# An antibody Fv against a Desulfobacula MarR-family regulator

The starting design is an antibody Fv whose heavy chain (HC) and light chain (LC) both contact the target, a MarR-family DNA-binding transcriptional regulator from Desulfobacula. All structures and outcomes here are computed, and none is measured.

Target sequence: MAEKKLLGYMLGKLHRLHLAAVKEKIKPLDIQPGHLPFIATLLDHETPMIQDDIGSHVFIDKSVAARGIDSLEKKGFLNRSINPENRRQKLVELTNMSRNIKQKLFDSLNKASEELLSALSPEEQDRLMDLLDRMLHGALKR

Starting design: VH: QVQLQESGAEVMKPGASVKISCKATGYIFTFYSIEWVKQRPGHGLEWIGEIYLLNGKTYYNEKFKGKATFTADTSSNTAYMQLSSLTSEDSAVYYCARRPSLSGYWGQGTTLTVSS VL: DIELTQSPATLSVTPGDSVSLSCRASQSVSDRLHWYQQKSHESPRLLIKYASESLSGIPSRFSGSGSGTDFTLSINSVETEDFGMYFCQQRVGLTATFGGGTKLEIK

Numbering runs sequentially along each chain, without an antibody scheme. CDR-H3 sits against the target's H45–T47 stretch, CDR-H2 follows the helix carrying target D53 and H57, and CDR-H1 reaches target D44 and D133. CDR-L3 rests on target I50 and L91, while other LC residues form salt bridges with target E46, E93 and R99. Each trial modifies the current lead, initially this design, and is compared with it.

## CDR-L3 and the surface around target H45

The first trial, LC L94W, is predicted to impair binding severely. The original leucine lies against target I50 and L91, whereas the variant cannot be placed reliably. Tryptophan is probably too bulky for this hydrophobic patch.

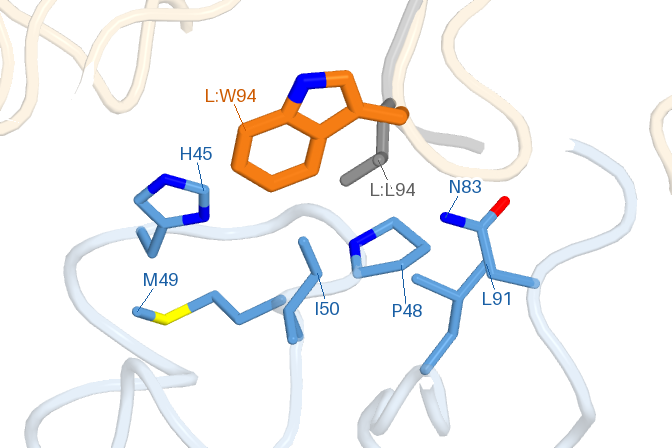
LC L94W laid onto the lead's pose near target I50 and L91, with the old side chain gray, the new one orange and target residues blue. In every panel, a dashed line is a polar contact in that particular model; the text follows the consensus of the predictions, so the two can differ.

HC R99Y underperforms by a wide margin in silico. The arginine packs against target H45 and T47 and hydrogen-bonds to both; with tyrosine, no dependable pose emerges. A rigid ring may not fit where a flexible chain does.

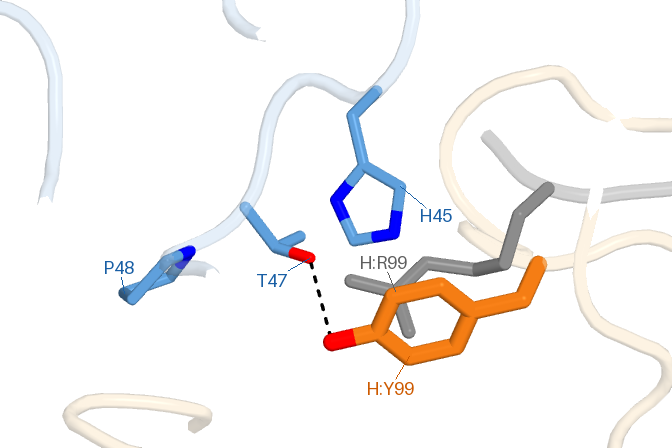
HC R99Y beside target H45, T47 and P48.

With HC F31L and LC L94F together, the Fv is far less likely to bind, by the model. In the lead, HC F31 only grazes target H57 and L136, and LC L94 covers target I50 and L91. The variant's placement is uncertain. Another aromatic at LC 94 is the natural suspect, though the HC mutation may contribute.

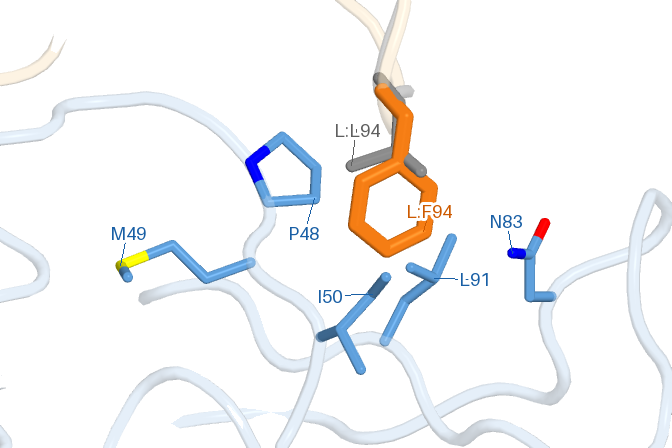
LC L94F overlaid on the lead's pose near target M49, I50 and L91.

HC S33K is predicted to impair binding. The serine just brushes target H45, and the lysine variant finds no convincing pose, perhaps because a long, charged side chain has too little room here.

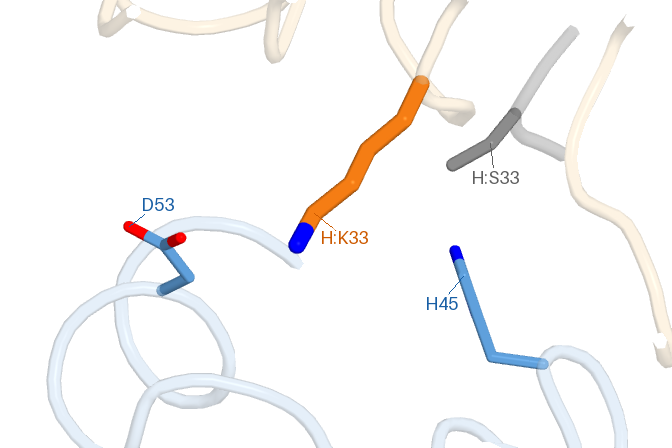
HC S33K near target H45 and D53.

HC R99T with LC S54L/L94I outperforms the starting design in silico and becomes the current lead. HC T99 gives up the arginine's hydrogen bonds and only skims target D44 and H45, but HC E50 now hydrogen-bonds to target H45, and the HC T74 backbone to target H137. LC I94 keeps the packing on target I50 and L91, and LC 54 makes no lasting contact before or after. No single mutation can be credited, but the arginine's bonds appear dispensable in this combination.

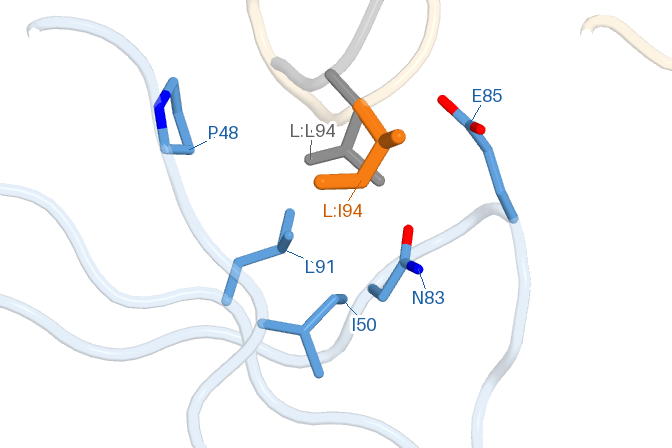
LC L94I among target P48, I50 and L91.

By the model, LC G93N leaves the likelihood of binding about unchanged, and it is not kept. Glycine is marginally in contact with target P48 and L91, while asparagine packs against target P84 and L91. The added contact brings no evident benefit.

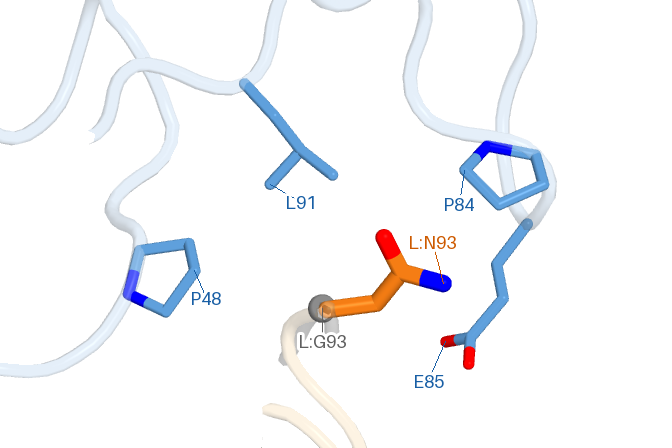
LC G93N with target P48, P84 and L91.

## The target's helices and T47

HC T30L/Y59V with LC V92Y is predicted to impair binding greatly. In the lead, HC T30 rests on target H137, and LC V92 lightly touches target P48 and L91. HC Y59 lies against target I50 and D53 and hydrogen-bonds to the aspartate. The variant has no trustworthy pose. Losing the tyrosine's ring and hydroxyl is a plausible cause, but either enlarged side chain could also interfere.

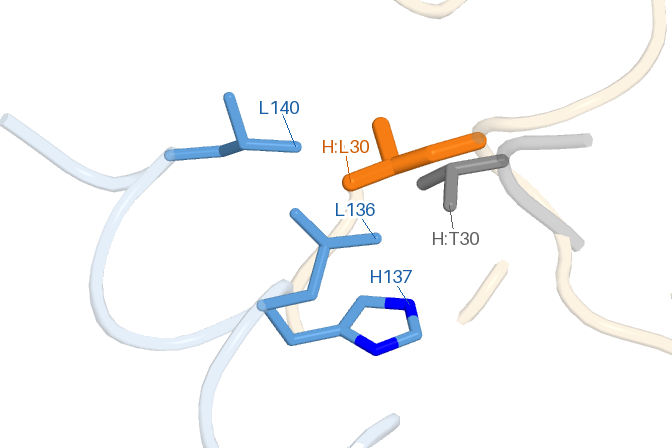
HC T30L placed on the lead's pose beside target L136, H137 and L140.

LC R91Q makes the Fv much less likely to bind, by the model. The arginine packs against target T47, and with glutamine the complex is poorly defined. Its length or charge may matter, although that contact alone does not explain so large an effect.

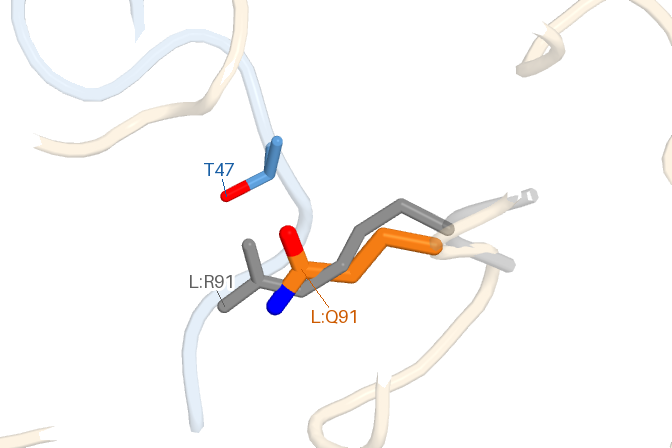
LC R91Q superimposed on the lead's pose next to target T47.

HC L54V is predicted to improve binding and joins the current lead. Leucine touches target H57, F59 and L140, while valine retains only H57 and F59. HC K57 also stops packing against target D53. The shorter hydrophobic side chain may seat more comfortably, but the contacts themselves do not account for the gain.

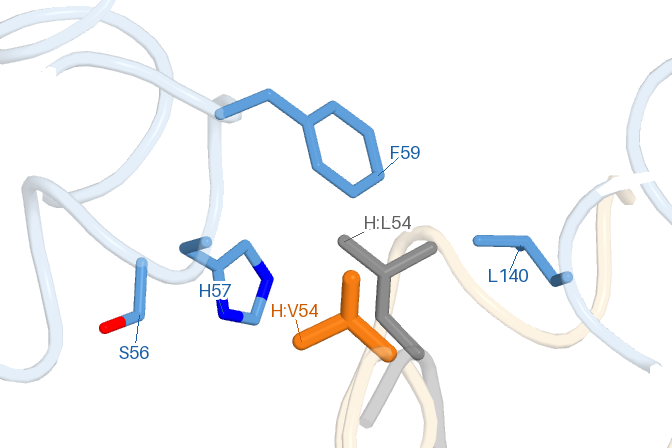
HC L54V facing target H57, F59 and L140.

HC Y32F/L53I outperforms the current lead in silico, and both mutations carry forward. HC F32 lies against target D44 as the tyrosine does, suggesting that the hydroxyl is unnecessary. Neither residue at HC 53 steadily touches the target. Any effect there is presumably indirect, and the two contributions cannot be separated.

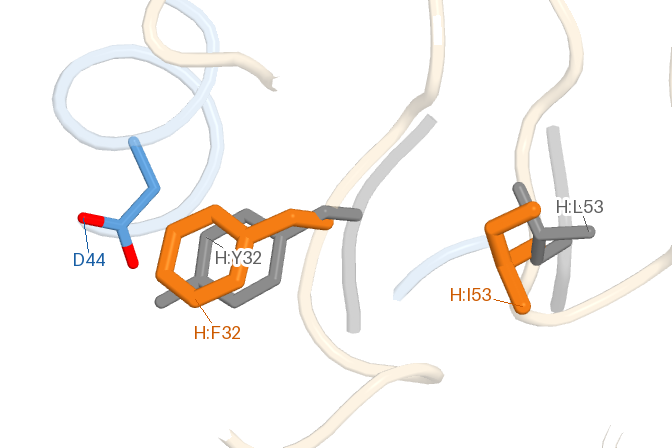
HC Y32F/L53I, shown with target D44.

## CDR-H3 and the flanking hydrophobic patches

In silico, HC P100K with LC G93W underperforms badly. The proline packs against target D44 and E46, whereas lysine makes only glancing contact along target H45–P48. Tryptophan reaches target P84, E85 and L91, well beyond the glycine's light touch. HC T30, F31 and F32 gain contacts, but HC E50 loses its hydrogen bond and packing with target H45, and HC T74 no longer packs on target H137. Either mutation could be shifting the Fv, and the new contacts apparently do not compensate.

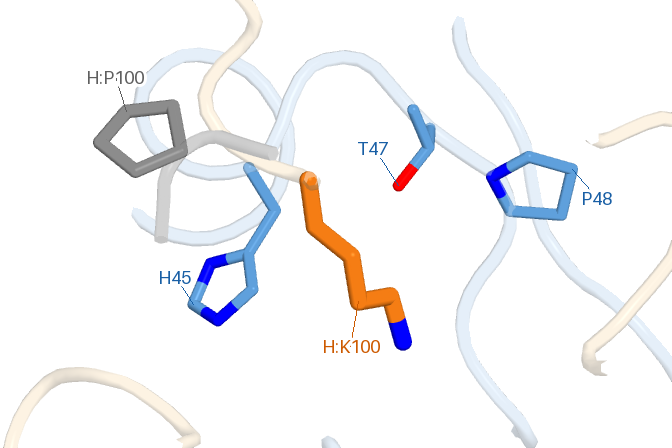
HC P100K near target H45, T47 and P48, with the lead laid onto the variant's pose.

A steep drop in binding is predicted for HC V54Y with LC I94F. These replace the valine on target H57 and F59 and the isoleucine on target M49, I50 and L91, leaving no credible pose. Both rings may crowd their sites. Every variant with an aromatic at LC 94 fares poorly, though only tryptophan is tested alone.

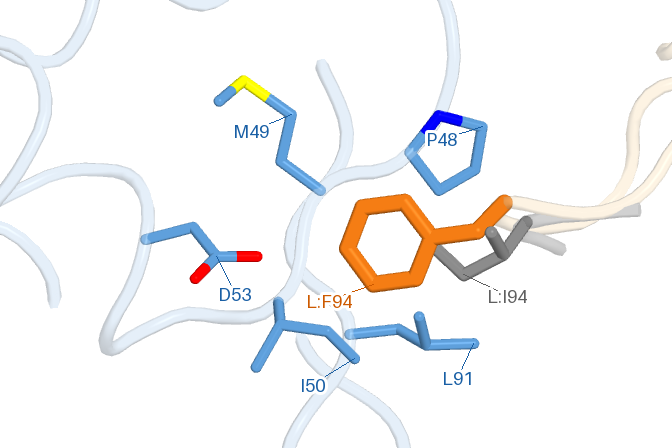
LC I94F set onto the lead's pose near target M49, I50 and L91.

The model rates HC P100K/S101K with LC K49Y as far less likely to bind. Besides the proline, this replaces HC S101, which hydrogen-bonds to target T47 and pairs backbone to backbone with target H45. It also removes the LC K49 salt bridge to target E46. The variant's position is unresolved. Long lysines may disrupt the close fit of CDR-H3, but the missing salt bridge could matter as well.

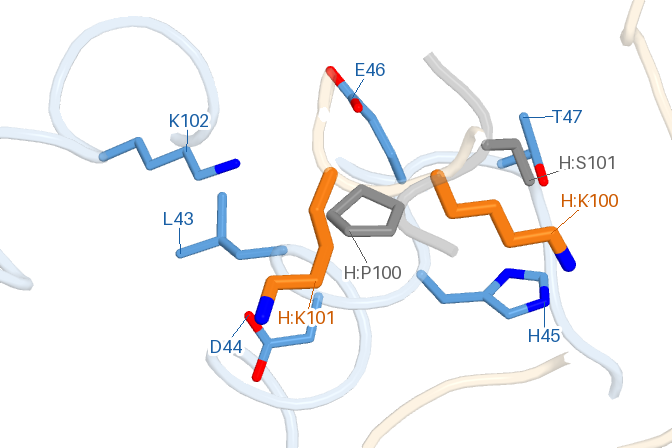
HC P100K/S101K overlaid on the lead's pose along target D44–T47.

HC E50I/N55D/L102T underperforms the current lead in silico. Isoleucine cannot make the glutamate's hydrogen bond to target H45 and scarcely touches it, while HC 55 stays in faint contact with target S56. HC T102 trades packing on target E46 and T47 for a hydrogen bond to E46. HC S33 and P100 pick up contacts with target H45, but HC S101 loses its hydrogen bonds and LC I94 leaves target M49. A loosened grip on the H45–T47 stretch may explain the result.

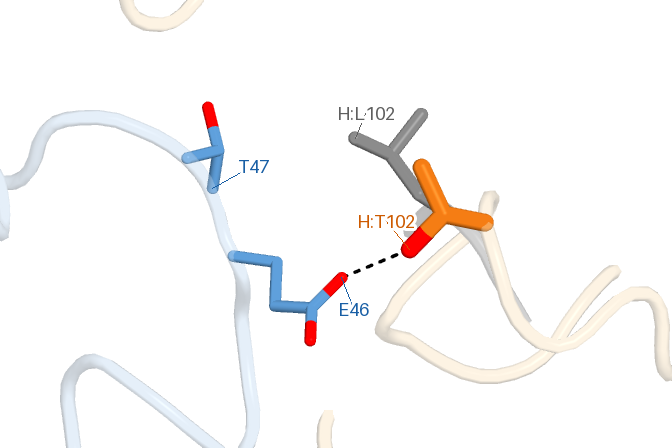
HC L102T beside target E46 and T47.

## The resulting interface

The best design carries HC Y32F/L53I/L54V/R99T and LC S54L/L94I. It far outperforms the starting design in silico, and its interface is predicted with confidence.

Final design: VH: QVQLQESGAEVMKPGASVKISCKATGYIFTFFSIEWVKQRPGHGLEWIGEIYIVNGKTYYNEKFKGKATFTADTSSNTAYMQLSSLTSEDSAVYYCARTPSLSGYWGQGTTLTVSS VL: DIELTQSPATLSVTPGDSVSLSCRASQSVSDRLHWYQQKSHESPRLLIKYASELLSGIPSRFSGSGSGTDFTLSINSVETEDFGMYFCQQRVGITATFGGGTKLEIK

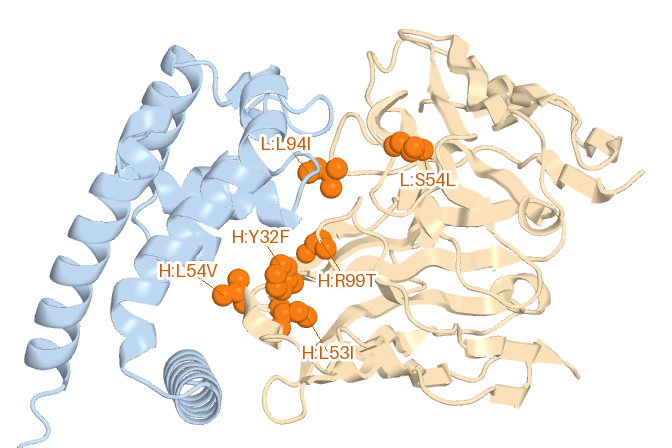
The final complex, with the target pale blue, the binder pale orange and side chains that differ from the start as orange spheres.

The predictions favor a close fit around target D44–T47. Glutamate at HC 50 and serine at HC 101 supply hydrogen bonds, while HC F32, T99, P100 and L102 and LC R91 provide packing. On either side, they favor modest aliphatic residues: valine at HC 54 against target H57 and F59, and isoleucine at LC 94 against target M49, I50 and L91.

The favored design also keeps HC Y59 on target I50 and D53, along with complementary charges: HC K57 with target D53, and LC R32, K49 and E53 with target E93, E46 and R99, respectively. Several of these are never tested individually.

The clearest mutations to avoid are tryptophan at LC 94, tyrosine at HC 99, lysine at HC 33 and glutamine at LC 91. Phenylalanine at LC 94, tyrosine at HC 54 and lysines in CDR-H3 also look unfavorable, though only in combinations. Overall, the predictions favor compact side chains that preserve the bonding around target H45 over larger ones that add contact.